Interviewer: The target is bacterial large ribosomal subunit protein uL24, with this sequence: MNKIRKGDTVAVMKGKDKGKKGKVLHVMPETGKVLVEGINFVKKHQRKTRQDQQEAGIVQVERPMSAANLMVVCKNCQVPARVGFTVLKDQTKARICKKCNEPF

The starting binder is a nanobody, numbered sequentially along its chain: QVQLVESGGGLVQAGGSLRLSCAASGRTDDIAIMGWFRQAPGKEREFVAVVYWFGDRTDYAHSVKGRFTISRDNAKNTVYLQMNSLKPEDTAVYYCAVRTIYSPRGEFDYWGQGTQVTVSS

Predicted starting complex, target first:
Amino acid sequence: MNKIRKGDTVAVMKGKDKGKKGKVLHVMPETGKVLVEGINFVKKHQRKTRQDQQEAGIVQVERPMSAANLMVVCKNCQVPARVGFTVLKDQTKARICKKCNEPF
Amino acid sequence: QVQLVESGGGLVQAGGSLRLSCAASGRTDDIAIMGWFRQAPGKEREFVAVVYWFGDRTDYAHSVKGRFTISRDNAKNTVYLQMNSLKPEDTAVYYCAVRTIYSPRGEFDYWGQGTQVTVSS
């Protein structure tokens, strides 16, 4: 069960993008990496033709980044918060915000 | 290594429609963007459309906006290009292309062999 899931809003806690927030696009559990919209862009190489470069140059791709550098933004608190887990009545596990104890 | 197979090309009259498909196989876990480029005889290859593999983003060349629609099916590792209101100027070989998440140069790394689209007047 992952702390960070697709569709979460996360905040960057370390590195050059610290303080930025974005929506989780994809989670890669096998490597511990997460793809976050608008964060950690790949630099483009400028060897393309002029026509290709002009239109293709606006195409930006986020690079996967370590989940360890991210915190989930709690919907209720509206701040980054640590993720806890609880067992619901139907015996499924749910993530809870350790700050307010509300579900994510 | 990613292998790309295009299909759906052919001859169509101006104003008609075609739907291109491109299926990816091999190491598809790293796909970040799939899309289409085209090359008409005597011209440089030009961008047509892309869809981001994650999220809801697409981009189109100005010349095809409103006429072409790109879509994806992640379960089948396939991208589609619906081409409507075709013009003779759309005649070209259409190439499927993939950019991977880890592309060291930010370029489209893998290309198909191309499929011919011919639009007669």
């Amino acid at each position: 069960m992952n702390k960070i899931r697709k569709g979460d809003t996360v905040a960057v806690m370390k590195g050059k993008d610290k303080g930025k927030k974005g929506k989780v696009l994809h989670v890669m559990p096998e490597t511990g990496k997460v793809l976050v919209e608008g964060i950690n862009f790949v630099k483009k190489h400028q060897r393309k033709t002029r026509q290709d470069q002009q239109e293709a140059g606006i195409v930006q791709v986020e690079r996967p980044m370590s989940a360890a550098n991210l915190m989930v933004v709690c919907k209720n608190c509206q701040v980054p918060a640590r993720v806890g887990f609880t067992v619901l009545k139907d015996q499924t596990k749910a993530r809870i915000c350790k700050k307010c104890n509300e579900p994510f | 290594q990613v292998q790309l197979v295009e299909s759906g090309g052919g001859l169509v009259q101006a104003g008609g429609s075609l739907r291109l498909s491109c299926a990816a196989s091999g190491r598809t876990d790293d796909i970040a963007i799939m899309g289409w480029f085209r090359q008409a005889p005597g011209k440089e290859r030009e961008f047509v459309a892309v869809v981001y593999w994650f999220g809801d983003r697409t981009d189109y060349a100005h010349s095809v906006k409103g006429r072409f629609t790109i879509s994806r099916d992640n379960a089948k590792n396939t991208v589609y290009l619906q081409m409507n209101s075709l013009k003779p100027e759309d005649t070209a070989v259409y190439y499927c292309a993939v950019r991977t998440i880890y592309s060291p140069r930010g370029e489209f790394d893998y290309w198909g062999q191309g499929t011919q689209v011919t639009v007669s007047s």

How does it sit?

Designer: All structures and binding effects here are computational predictions, with no experimental measurements behind them. In CDR1, Ile33 lies against the target's Val59 and Val61. In CDR2, Phe54 covers target Leu25, His26 and Leu35, while Arg57 pairs with target Glu62. CDR3 reaches target His45, Val59, Val61 and Pro64, and framework Phe37 and Phe47 meet target Asp52 and Glu55.

Interviewer: What does S103M, in CDR3, do?

Designer: Predicted binding is unchanged. Serine only grazes the target's Val42, and the longer methionine does no more. The starting design remains the running best.

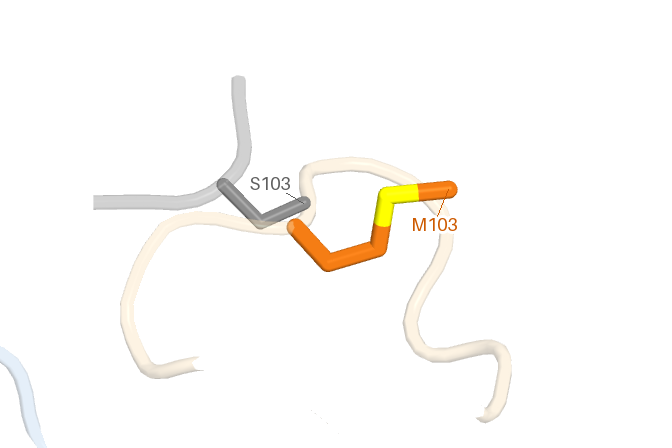
S103M, with no target residue near enough to draw; close-ups show the old side chain in gray, the new in orange and target residues in blue. Dashes in these pictures mark polar contacts in a single prediction; the discussion ignores those that don't recur across predictions.

Interviewer: And F54L, in CDR2?

Designer: It is disfavored by the calculation. Phenylalanine rests on target Leu25, His26 and Leu35, whereas the leucine design has no reliable placement. Being hydrophobic may not be enough without the broad ring.

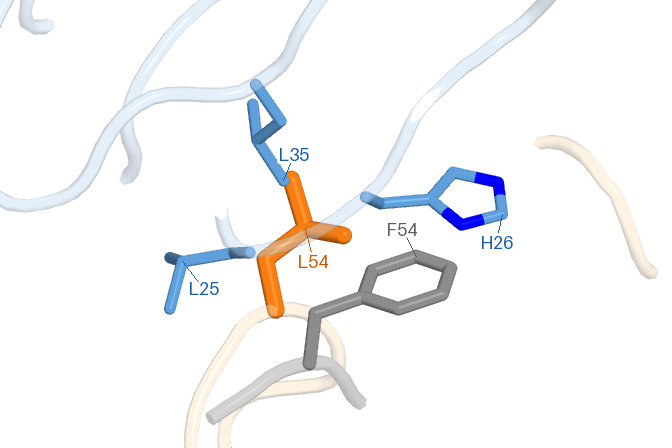
F54L overlaid on the earlier pose, with target Leu25, His26 and Leu35.

Interviewer: What about R57K in the same loop?

Designer: Predicted binding stays about level. Lysine keeps the positive charge, but replaces arginine's salt bridge to target Glu62 with no lasting contact. That particular bridge seems dispensable here. Arginine stays.

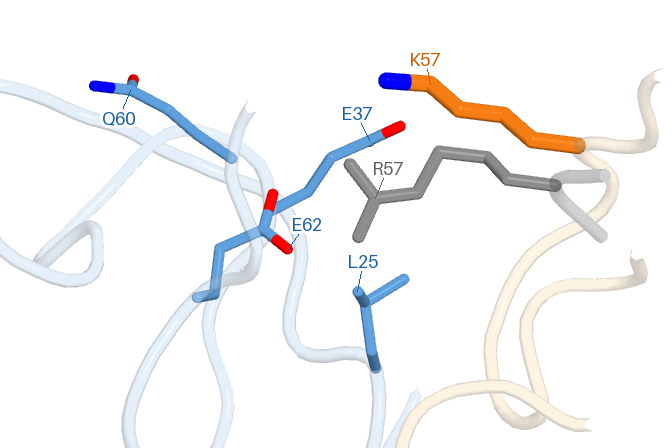
R57K beside target Leu25, Glu37, Gln60 and Glu62.

Interviewer: How does F54S fare?

Designer: It is inferior by the score. Small, polar serine cannot offer the surface that phenylalanine lays across target Leu25, His26 and Leu35, which may be why no dependable pose emerges.

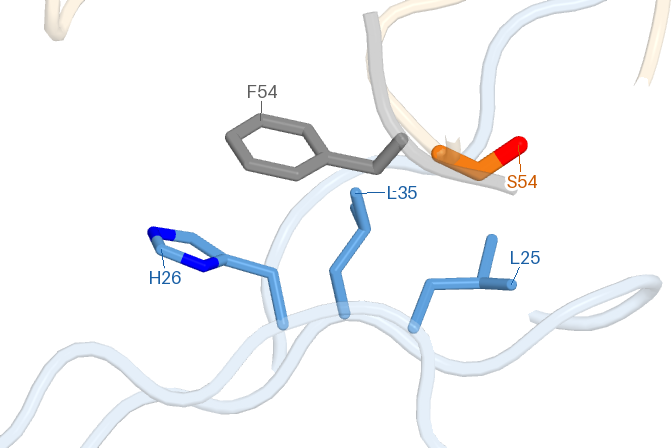
F54S overlaid on the earlier pose, with target Leu25, His26 and Leu35.

Interviewer: What happens with R99I, in CDR3?

Designer: It is predicted to improve binding and becomes the running best. Arginine hydrogen-bonds to the backbone of target Val59 and leans on Val61; isoleucine keeps only the Val61 contact. The pose shifts, bringing binder Val50 onto target Val59, while binder Ile33 leaves target Val61 and binder Arg105 leaves target His45. A compact hydrophobic side chain plausibly suits these valines better than a long charged one.

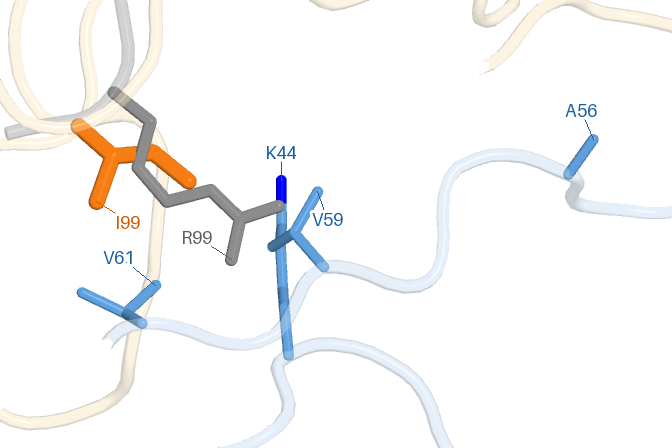
R99I with target Lys44, Ala56, Val59 and Val61.

Interviewer: With Ile99 in place, what does F108Y do?

Designer: Predicted binding is essentially unchanged. This CDR3 phenylalanine has no persistent contact, while tyrosine both rests on target Gln46 and hydrogen-bonds to it. The added contacts bring no clear advantage, so Phe108 stays.

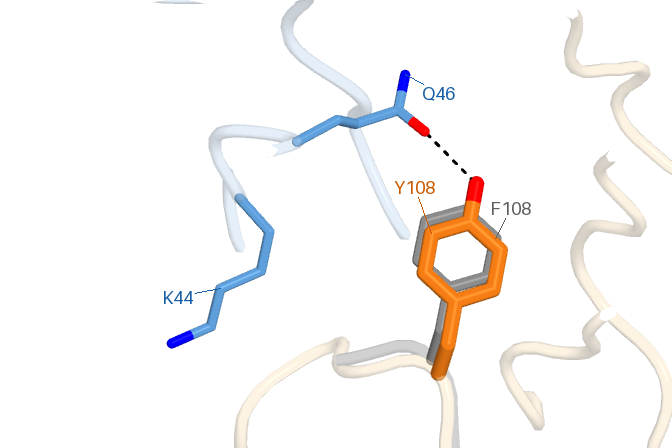
F108Y near target Lys44 and Gln46.

Interviewer: And R105I, also in CDR3?

Designer: The calculation rates it level with the running best. Both side chains merely brush target Val42 and Lys44, so the choice between charged and hydrophobic seems to matter little.

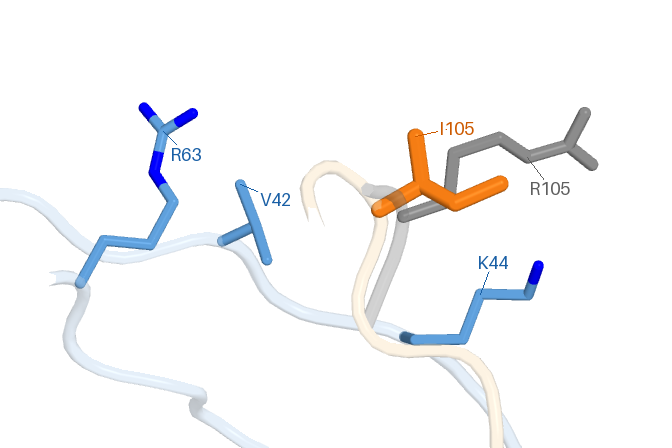
R105I with target Val42, Lys44 and Arg63.

Interviewer: What comes of R57V?

Designer: Predicted binding is greatly reduced. In the running best, Arg57 forms salt bridges with both Glu37 and Glu62 of the target. Valine is short and uncharged, and the design has no trustworthy pose.

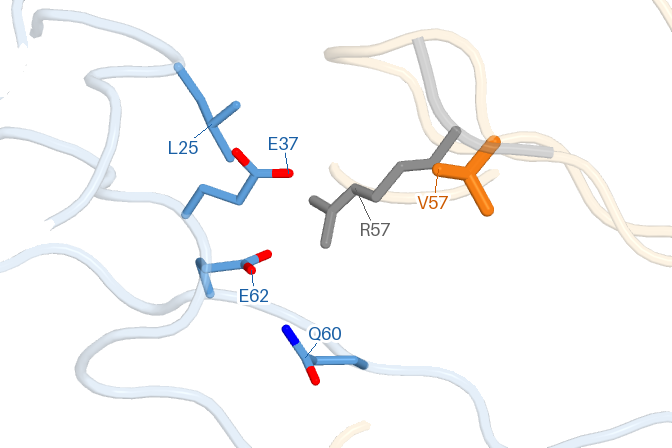
R57V with target Leu25, Glu37, Gln60 and Glu62.

Interviewer: And R57N?

Designer: It is strongly disfavored by the calculation. Asparagine is polar but cannot form those salt bridges, and the placement is again uncertain. Since lysine is tolerated, albeit in the starting design, I infer that this acidic patch wants a long, positive side chain.

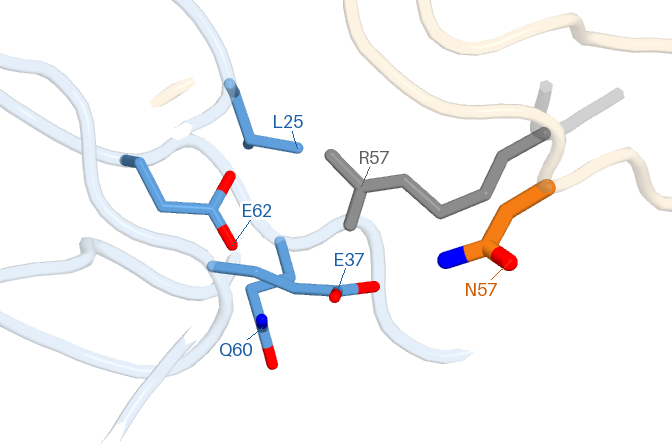
R57N with target Leu25, Glu37, Gln60 and Glu62.

Interviewer: How does S103D compare?

Designer: It is superior by the score, and joins R99I in the running best. Serine now only skims target Arg63, whereas Asp103 hydrogen-bonds to it through its own backbone. Binder Arg105 also gains a backbone hydrogen bond to target Lys44. A negative charge may help seat the loop by these basic residues, where neutral methionine offers nothing, though no salt bridge appears.

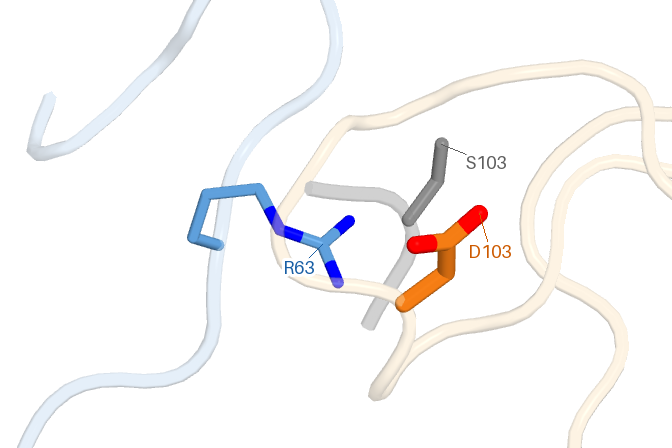
S103D beside target Arg63.

Interviewer: What about I101H, in the same loop?

Designer: It is predicted to impair binding. Isoleucine nestles against target Met28, Leu35 and Pro64, with a backbone hydrogen bond to Arg63. Histidine keeps Leu35 and Pro64 and bonds to the Glu62 backbone instead. Elsewhere, binder Phe47 loses target Gln46 and binder Val50 loses target Val59. A polar ring probably fits this hydrophobic patch poorly.

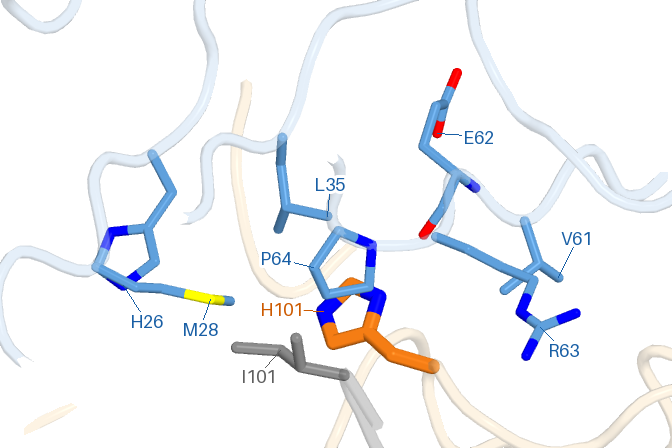
I101H among target His26, Met28, Leu35, Val61, Glu62, Arg63 and Pro64.

Interviewer: What does Y52S do in CDR2?

Designer: Predicted binding is sharply reduced. Tyrosine hydrogen-bonds to the backbone of target Gln60, and with serine the complex cannot be placed reliably. Serine has a hydroxyl too, but presumably lacks the reach and bulk.

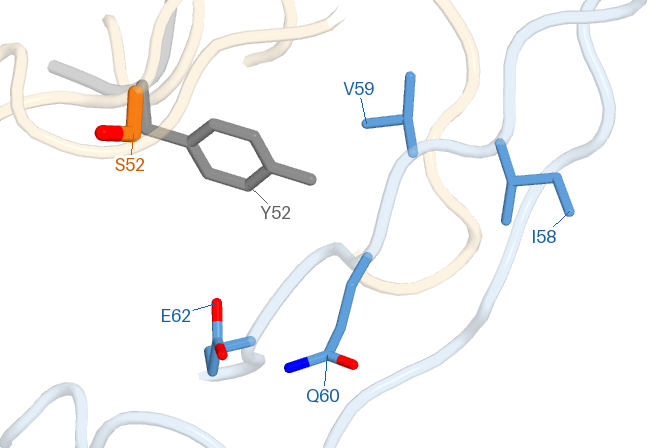
Y52S overlaid on the earlier pose, with target Ile58, Val59, Gln60 and Glu62.

Interviewer: And I33R, in CDR1?

Designer: It is far inferior by the score. Isoleucine sits against target Val59, while the arginine design yields no convincing pose. Putting a long, charged group against that nonpolar surface is likely costly.

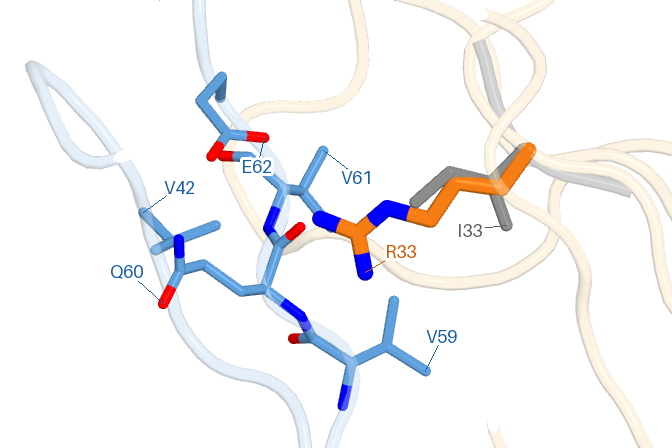
I33R overlaid on the earlier pose, with target Val42, Val59, Gln60, Val61 and Glu62.

Interviewer: How does I101L fare?

Designer: Predicted binding hardly changes. Leucine keeps target Leu35, but gives up isoleucine's contacts with Met28, Pro64 and Arg63. Set beside histidine, this suggests that aliphatic character matters more than the exact contacts. Ile101 stays.

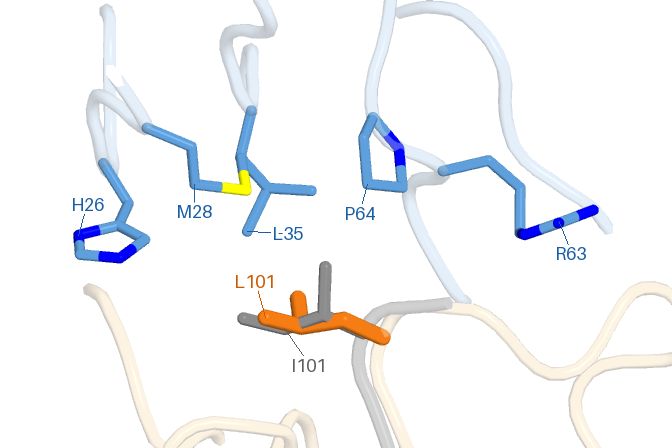
I101L with target His26, Met28, Leu35, Arg63 and Pro64.

Interviewer: What happens with F108G?

Designer: The calculation disfavors it heavily. Phe108 by now rests on target Gln46, and without its side chain there is no credible pose. As tyrosine is tolerated, an aromatic ring may support the shape of CDR3 as well as touch the target.

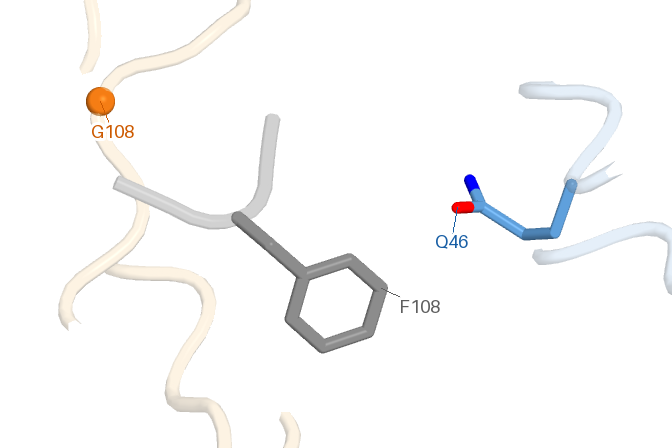
F108G overlaid on the earlier pose, with target Gln46.

Interviewer: And P104I, in CDR3?

Designer: Predicted binding is reduced. Proline just grazes target Arg63, and isoleucine grazes both Arg63 and Val42, so the contacts do not explain it. Proline's rigidity may help hold the loop.

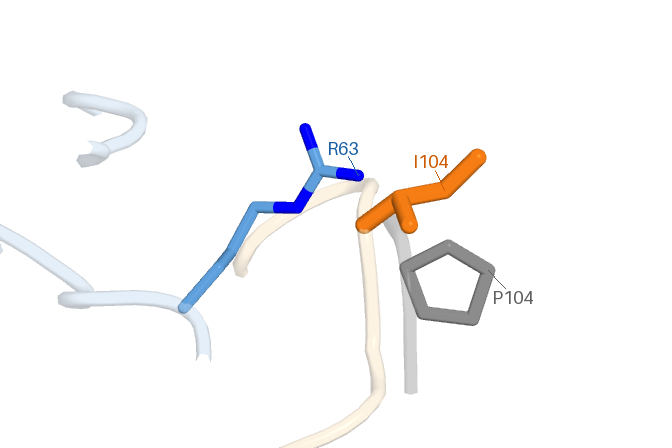
P104I beside target Arg63.

Interviewer: What does A32H do in CDR1?

Designer: It is favored by the calculation and is carried into the running best. Alanine has no consistent contact, but histidine reaches target Leu35, Val61 and Glu62 and hydrogen-bonds to the Glu62 backbone. Binder Pro104 also gains a backbone hydrogen bond to target Arg63. The ring seems to fill unused space where both packing and a polar partner are available.

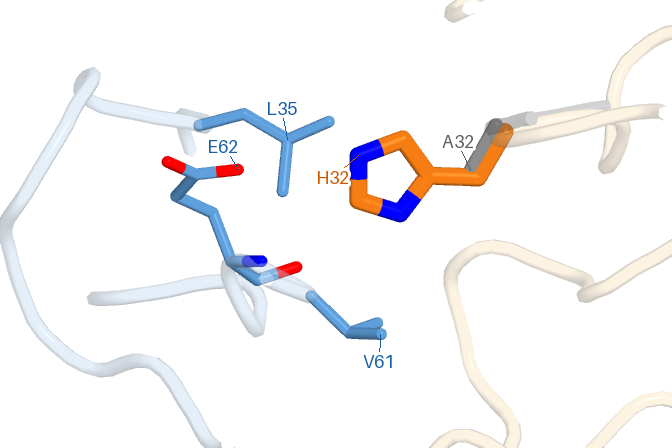
A32H with target Leu35, Val61 and Glu62.

Interviewer: How about F54Y?

Designer: It is predicted to impair binding. Tyrosine keeps target Leu25 and His26 and adds a hydrogen bond to His26, but loses Leu35. Binder His32 gains a hydrogen bond to target Glu62 while leaving Val61, and binder His62 leaves target Gln54. The new bonds apparently do not repay the lost packing. With leucine and serine also disfavored, this site seems to prefer a wholly nonpolar ring.

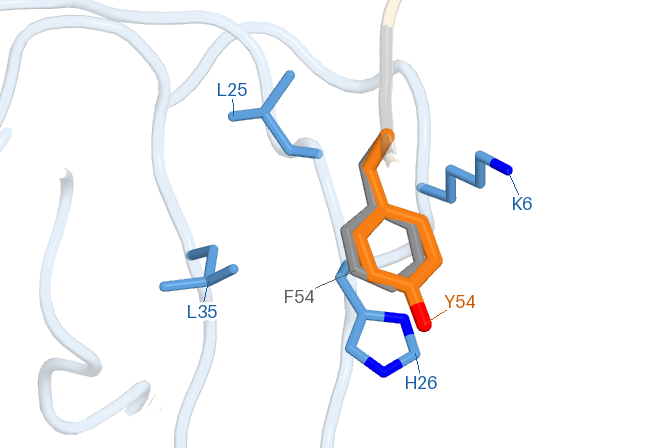
F54Y with target Lys6, Leu25, His26 and Leu35.

Interviewer: And E107Y, in CDR3?

Designer: It is inferior by the score. Glutamate lies along target Lys44 and forms a salt bridge with it; tyrosine instead rests on and hydrogen-bonds to target His45. The pose shifts, with binder Phe37 and Phe47 leaving target Gln46 for Glu55 and Ile58 respectively. Binder Arg45 gains a salt bridge to target Glu55, but binder His32 loses its bond to the target's Glu62 backbone. The charge pair with Lys44 may help anchor the preferred pose.

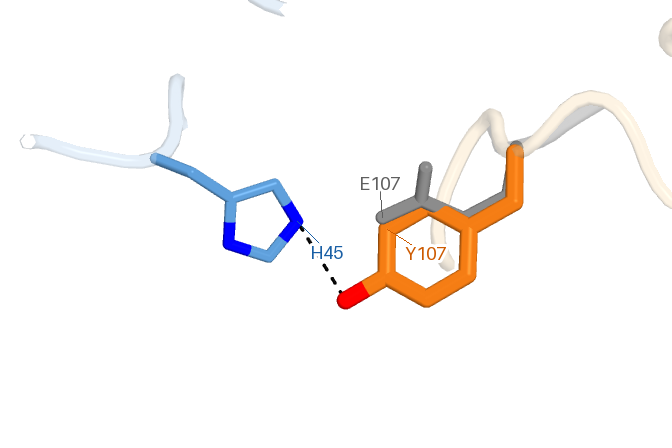
E107Y with target His45, the old binder overlaid on the new pose.

Interviewer: Which design is best overall?

Designer: The one carrying A32H/R99I/S103D. It is far superior to the start by the score, though its predicted interface is only moderately confident. Its sequence is: QVQLVESGGGLVQAGGSLRLSCAASGRTDDIHIMGWFRQAPGKEREFVAVVYWFGDRTDYAHSVKGRFTISRDNAKNTVYLQMNSLKPEDTAVYYCAVITIYDPRGEFDYWGQGTQVTVSS

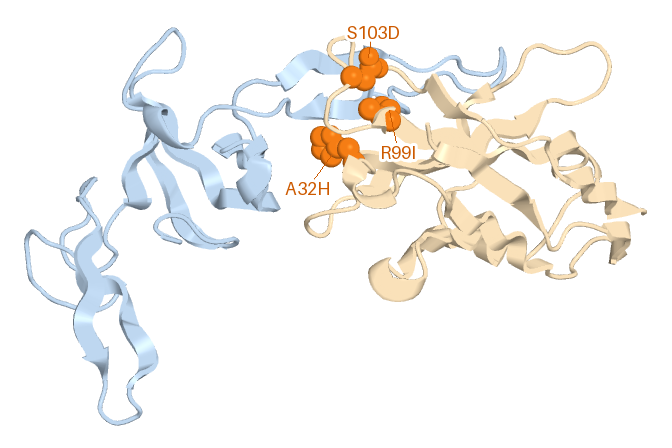
The final complex, with the target in pale blue, the binder in pale orange and side chains that differ from the start as orange spheres.

Interviewer: So what does this target want from a binder?

Designer: The predictions favor hydrophobic cover on two patches. The target's Val59 and Val61 take binder Ile33, Val50 and Ile99. Its Leu25, His26, Met28, Leu35 and Pro64 take binder Phe54, Tyr102 and an aliphatic residue at 101, with binder His32 spanning the two patches.

Around them, the predictions favor a long positive side chain at binder position 57 for target Glu37 and Glu62, and binder Glu107 for target Lys44. They also favor binder Tyr52 reaching the target's Gln60 backbone, an aromatic at 108 by target Gln46, and the binder's Asp103 and Pro104 near target Arg63.

They argue against arginine facing the valines, histidine at 101, shrinking the aromatics at 52, 54 or 108, and short neutral residues at 57. Nor do they favor trading packing or a salt bridge for an extra hydrogen bond, as tyrosine does at 54 and 107.